# Editing a nanobody against a bacterial HPt domain-containing protein

Target, a bacterial HPt domain-containing protein: MNFKELAENLYLDEDEYLELLVLFLETGTADLKKCLAAITAGDAEQAARAIHTFKGSSGNMGLTELYEGAIAAEKDIKNSRLEQGAQKIQPMLEKMDALDALVKAKNSGPSA

Starting nanobody, numbered sequentially along its chain: EVQLVESGGGLVQAGGSLRLSCVASGILSNKNLMAWYRQPPGNERDWVATIYGDSGFYADSVKGRFTVSRDNAKNTLYLQMNSLEPEDTATYYCWDLIRKIWGQGTLVTVSS

A model of the two together, with the target as the first chain:
Amino acid sequence: MNFKELAENLYLDEDEYLELLVLFLETGTADLKKCLAAITAGDAEQAARAIHTFKGSSGNMGLTELYEGAIAAEKDIKNSRLEQGAQKIQPMLEKMDALDALVKAKNSGPSA
Amino acid sequence: EVQLVESGGGLVQAGGSLRLSCVASGILSNKNLMAWYRQPPGNERDWVATIYGDSGFYADSVKGRFTVSRDNAKNTLYLQMNSLEPEDTATYYCWDLIRKIWGQGTLVTVSS
């Protein structure tokens, strides 16, 4: 993951991007979990709203893989394939966890 | 083969508390999307609460009174029910959405 390149594509300093990324990781993870909960409740409308919000925020952060995953999950949800949508969301949560770990490692500084 | 067995139901006075357990015969992890549902006598099954990782989500009718949690070391999902009302009378089921596995249910009766 090249945070400097991602920041440059958005006309931000790397530190500015990382600050926004920390916020995105927190709120985006909450949105994905909210989407899963709505799916278990059978609330397709709430599930669609939650994934749509995540799609927008991941796109704004230039996180293409997450953005494309959100498009696919949103399509399933809007077509009443709630289980398939949930199956696509789970890998996105794993990617969010992995990004969070990378950000924490960068903030702790390189070991050498 | 994963099986889910609910327990902890019974008769309780309004205002009382019960703790339901759902023991899985297979391994639970934070990747398991688990939920509690309830079926009131003569009615359809209603969503109660969902857990993913450490995050719990609740139906409006139980928010603030019920808490969902899990203990992965014991392969157990919990539902703590406080301030019980007669309208909470139902058979309570746990559910693994991805594996499509229901438990057999545990009856909760709340007397007025």

All structures and outcomes here come from computed models of the complex, not from measurements.

## CDR3 near the target's Q87 and Q90

Q: What does the binder edit I98K do?

A: It is predicted to be very harmful. I98 only grazes the target's E83, A86, Q87 and Q90, yet with lysine the binder has no reliable placement. A charge may be hard to accommodate here. The starting design remains the parent sequence.

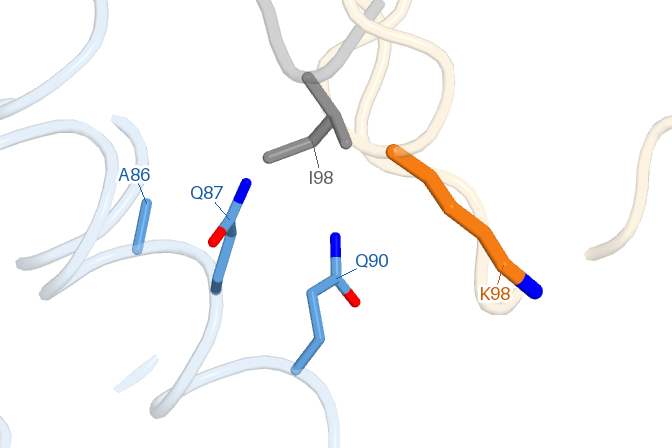
I98K beside target A86, Q87 and Q90, with the old side chain gray, the new one orange and target residues blue. Throughout, dashed lines are the polar contacts of just the one model drawn; a bond that most other predictions lack is treated as absent in the text.

## CDR2 along the target's K33 to T40

Q: How does S55R fare?

A: It is far inferior by the score and is dropped. S55 touches and hydrogen-bonds to the target's K33, while the arginine variant finds no convincing position. Repulsion between two positive side chains is a plausible cause.

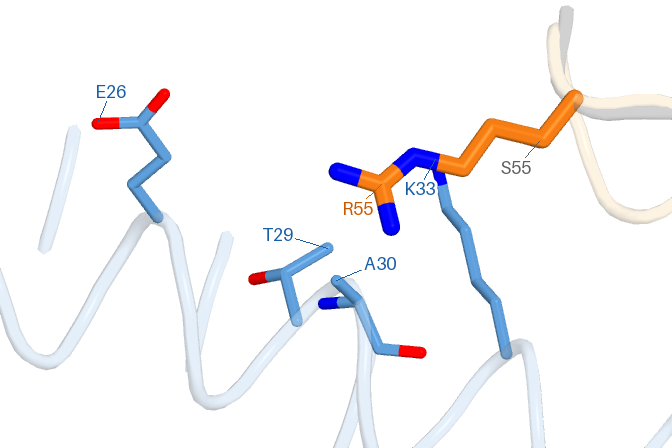
S55R overlaid on the parent's pose, with target E26, T29, A30 and K33.

Q: What about S55T with F57Y?

A: The predicted effect is strongly negative, and neither edit stays. In the parent sequence, S55 bonds to the target's K33, and F57 lies against K33, K34 and A37. An added methyl and hydroxyl leave the binding mode uncertain, and this step cannot separate their effects.

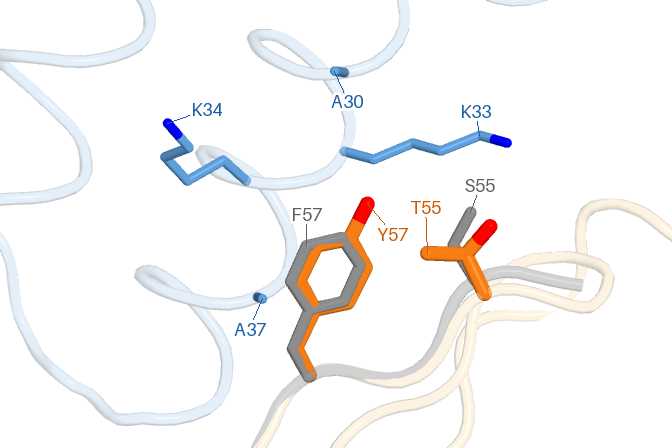
S55T and F57Y overlaid on the parent's pose, with target A30, K33, K34 and A37.

Q: And if F57Y comes with T50P?

A: This pair is also far inferior by the score and is discarded. T50 rests on the target's A37 and T40 and hydrogen-bonds to T40. Proline lacks that hydroxyl and may distort the strand, but no dependable complex emerges, and F57Y may share the blame.

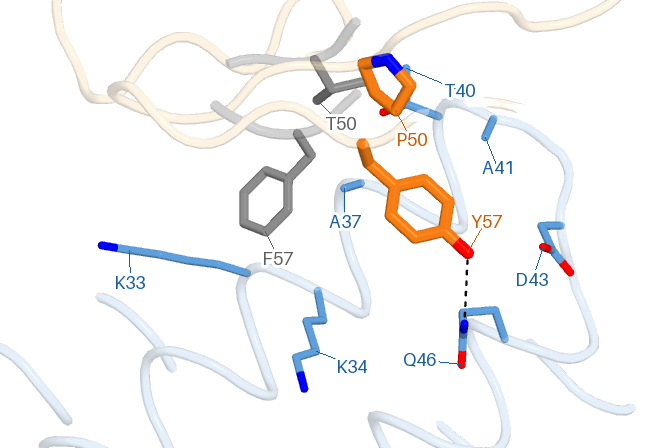
T50P and F57Y near target residues including K33, K34, A37 and T40.

Q: What does T50F do alone?

A: It is predicted to be very harmful, so T50 stays. Phenylalanine cannot keep the hydrogen bond to the target's T40 and is probably too bulky for the space beside A37. The binder no longer settles into a clear position.

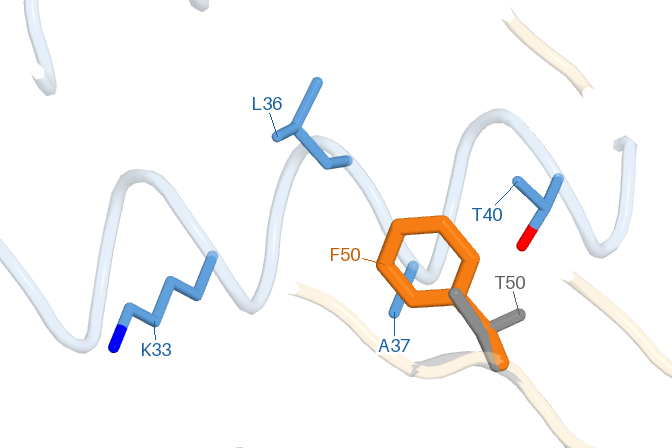
T50F overlaid on the parent's pose, with target K33, L36, A37 and T40.

Q: What follows from N32D and S55D together?

A: The predicted effect is positive, and both enter the parent sequence. At position 55, the hydrogen bond to the target's K33 becomes a salt bridge, although the binder's F57 loses contact with target K34. Position 32, in CDR1, has no lasting target contact before or after. The charge pair is thus the likelier cause, though it is not tested alone.

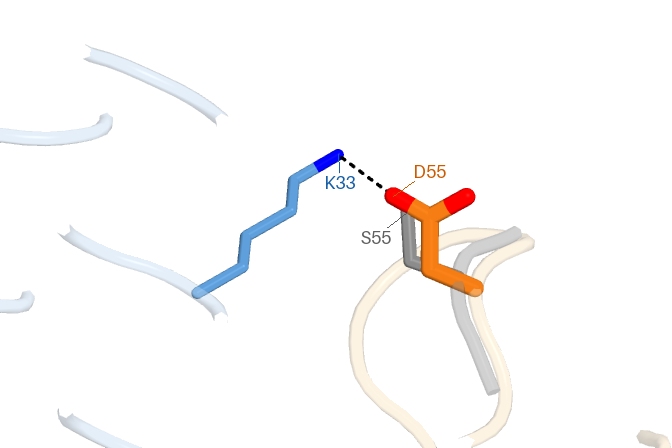
S55D beside target K33.

Q: How does Y52L compare with this parent sequence?

A: It is inferior by the score, and Y52 is retained. Tyrosine spans the target's K33, L36, Q90 and L93, whereas leucine reaches only K33 and L36. The binder's K31 also loses its packing and salt bridge with target E94. The longer ring seems useful for linking the two helices.

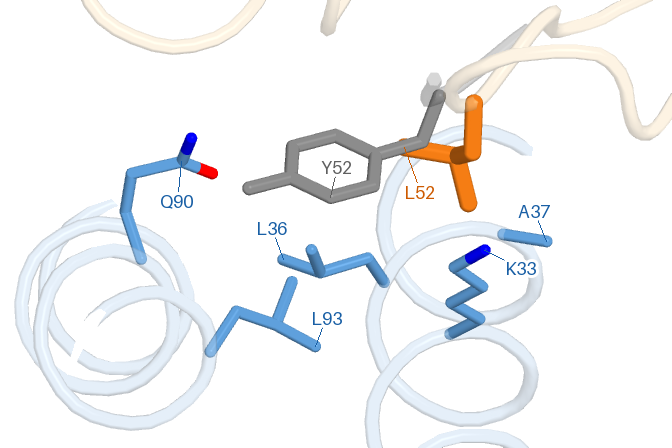
Y52L with target K33, L36, A37, Q90 and L93.

Q: What does lengthening the acid with D55E do?

A: It is predicted to be harmful, so D55 stays. Glutamate keeps the salt bridge to the target's K33 but no longer nestles against it, and the binder's K31 loses its bridge to target E94. Length appears to matter as well as charge.

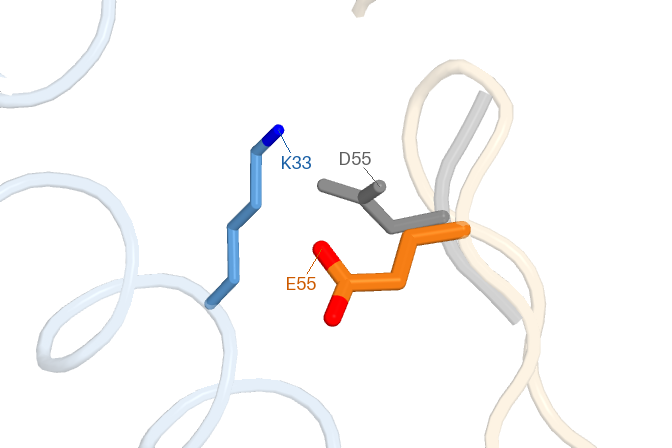
D55E beside target K33.

## The loops around the target's E83 to D97

Q: What happens with I98F?

A: The variant is far superior by the score and becomes the parent sequence. Going into this step, I98 contacts the target's Q87 and Q90. Phenylalanine keeps both and adds A86, suggesting that a broad nonpolar ring covers this stretch of helix more fully.

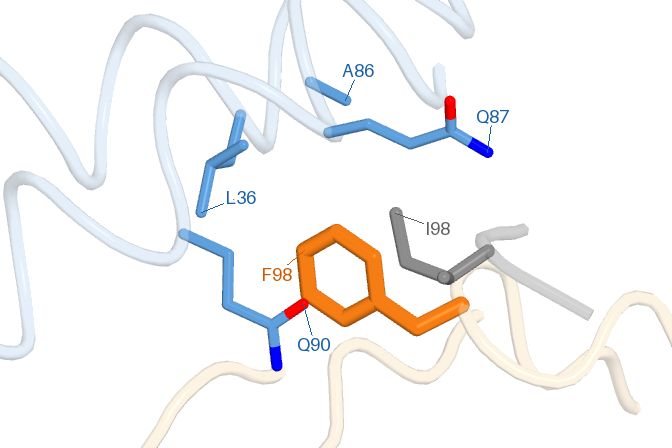
I98F with target L36, A86, Q87 and Q90.

Q: How do Y52R and K100R fare together?

A: Their predicted effect is strongly negative, and both are dropped. Y52 lies against the target's K33, L36 and L93, and K100 forms a salt bridge with target E83. The variant has no trustworthy placement. Arginine could preserve that bridge but seems ill suited beside a lysine and two leucines, making Y52R the likelier, though unproven, cause.

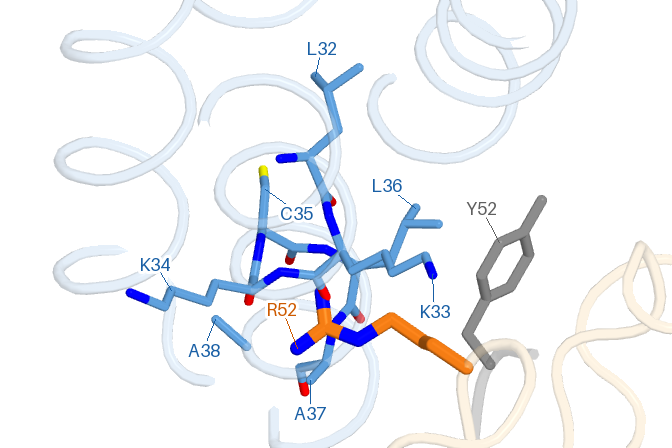
Y52R overlaid on the parent's pose, with target residues including K33, L36 and A37.

Q: What about K31D with F98S?

A: The pair is predicted to be very harmful and is not kept. K31 now only brushes the target's Q90 and E94, but aspartate could be repelled by nearby E94 and D97. Serine removes the ring covering target A86, Q87 and Q90. The modelled complex is too uncertain to show new contacts.

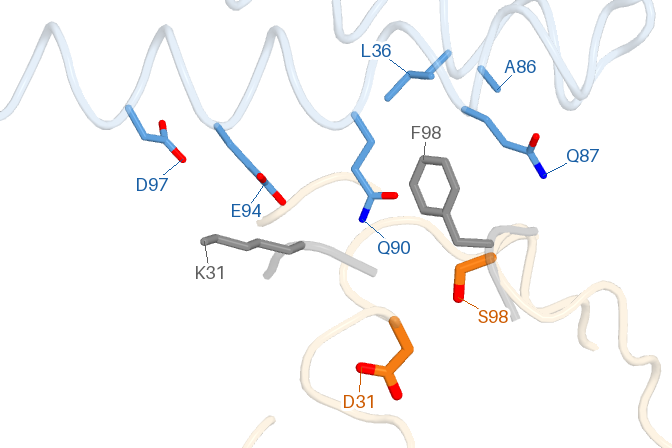
K31D and F98S overlaid on the parent's pose, with target L36, A86, Q87, Q90, E94 and D97.

Q: What does N30D do in CDR1?

A: It is predicted to be harmless, with no clear gain, so N30 stays. Neither asparagine nor aspartate holds a steady contact with the target, which probably explains the tolerance.

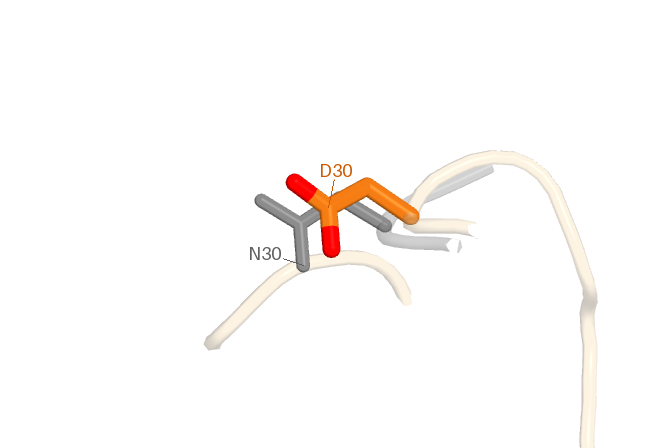
N30D, with no target residue near enough to draw.

Q: How does F98S fare by itself?

A: It is far inferior by the score, and F98 remains. The ring's contacts with target A86, Q87 and Q90 shrink to a faint touch on Q90. Losing the ring is enough for a large drop, so the earlier pairing says little about K31D.

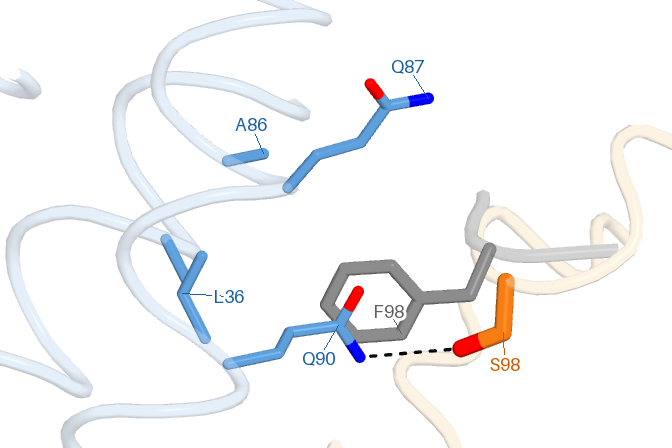
F98S with target L36, A86, Q87 and Q90.

## The face around the target's L36, T40 and A86

Q: What comes of S29T with L97V?

A: The predicted effect is neutral, and the parent sequence stands. Position 29 makes no lasting target contact either way. L97 skims the target's I39, T40, E83 and A86, while valine skims T40 and Q87. The binder's F98 gains contact with target L36 and a backbone hydrogen bond to Q87, but its T50 and Y52 lose target A37 and L36, respectively. These shifts may cancel out.

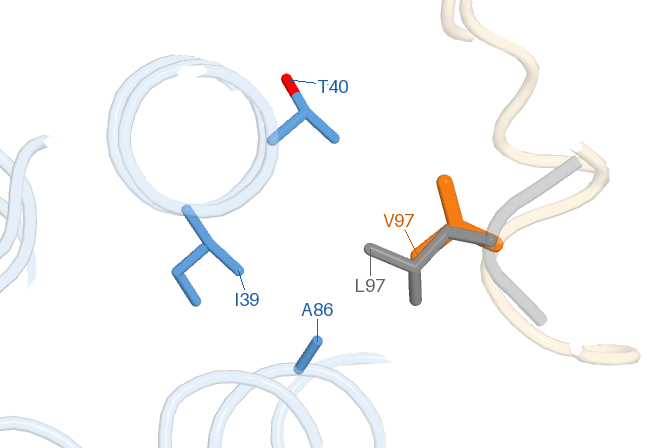
L97V with target I39, T40 and A86.

Q: What do L33M and F98Y do together?

A: They are predicted to be very harmful and are set aside. The binder's L33 touches target L36 and T40, while methionine keeps only L36. Y98 retains target A86 and Q90 and adds a hydrogen bond to Q90, but loses Q87. The binder's Y52 also loses target L36. Lost packing appears to outweigh the new bond, though neither edit is isolated.

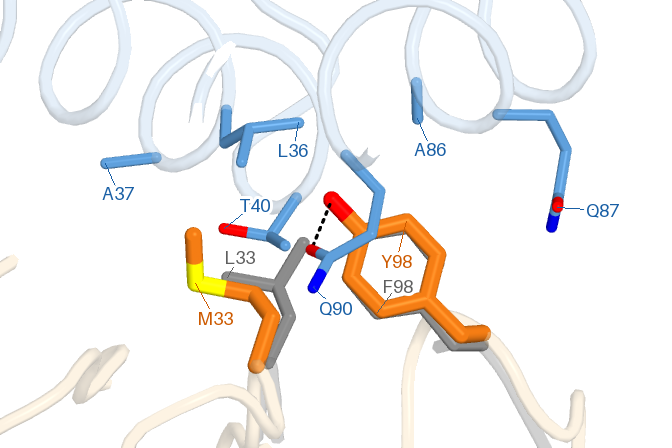
L33M and F98Y with target L36, A37, T40, A86, Q87 and Q90.

Q: And L33I with F57Y?

A: By the score this pair is far inferior, and it is not carried forward. Isoleucine, like methionine, keeps target L36 but loses T40. Y57 holds only target A37, where F57 also reaches K33 and K34. The binder's L97 gains target A86, while its T50 loses A37. Either edit may spoil a close fit.

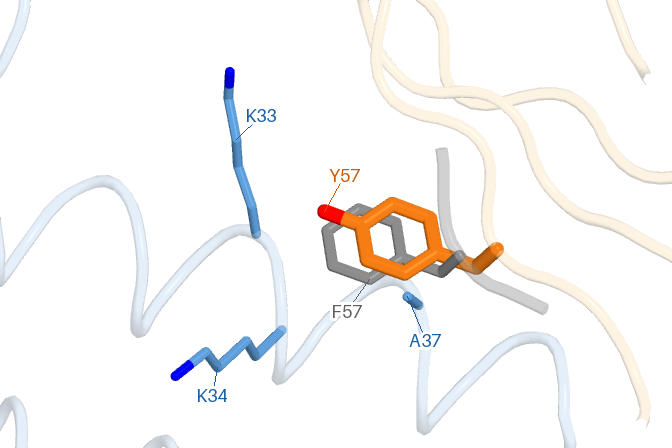
F57Y with target K33, K34 and A37.

Q: What happens with K31Y and L97F?

A: The pair is predicted to be helpful and joins the parent sequence. Where K31 only brushes the target, Y31 lies along Q90, E94 and D97, with a backbone hydrogen bond to Q90 and another hydrogen bond to D97. The binder's F97 turns leucine's glancing contacts with target I39, T40, E83 and A86 into close packing. Both rings seem to fill loosely covered space, and neither can be credited alone.

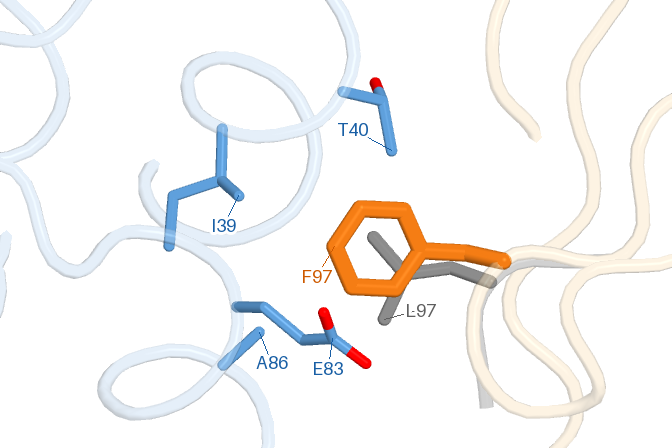
L97F with target I39, T40, E83 and A86.

## The whole interface

The best design carries K31Y, N32D, S55D, L97F and I98F. It is far superior to the start by the score, and its interface is predicted with confidence.

Final sequence: EVQLVESGGGLVQAGGSLRLSCVASGILSNYDLMAWYRQPPGNERDWVATIYGDDGFYADSVKGRFTVSRDNAKNTLYLQMNSLEPEDTATYYCWDFFRKIWGQGTLVTVSS

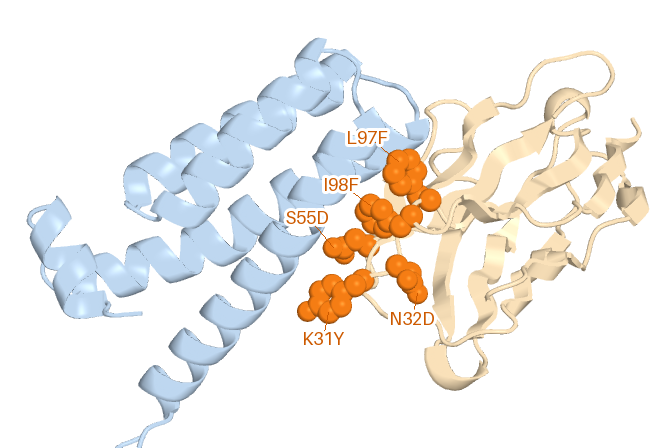
The final complex, with the target pale blue, the binder pale orange and side chains that differ from the start as orange spheres.

The predictions favor aromatic cover along the target's E83 to D97. The clearest case is phenylalanine at binder position 98, with Y31 and F97 supported as a pair. Opposite the target's K33 they favor a short acid, D55. They also favor small, hydrogen-bonding T50 and the Y52 ring that spans both helices.

In the models, the binder's L33 and F57 cover the target's K33 to T40 stretch, framework Y37 and W47 engage target T40, and K100 pairs with target E83.

The predictions argue against lysine or serine at binder position 98, arginine or glutamate at 55, a bulky ring at 50 and leucine at 52. Even conservative edits at 33 and 57 deserve caution, although they appear only in pairs.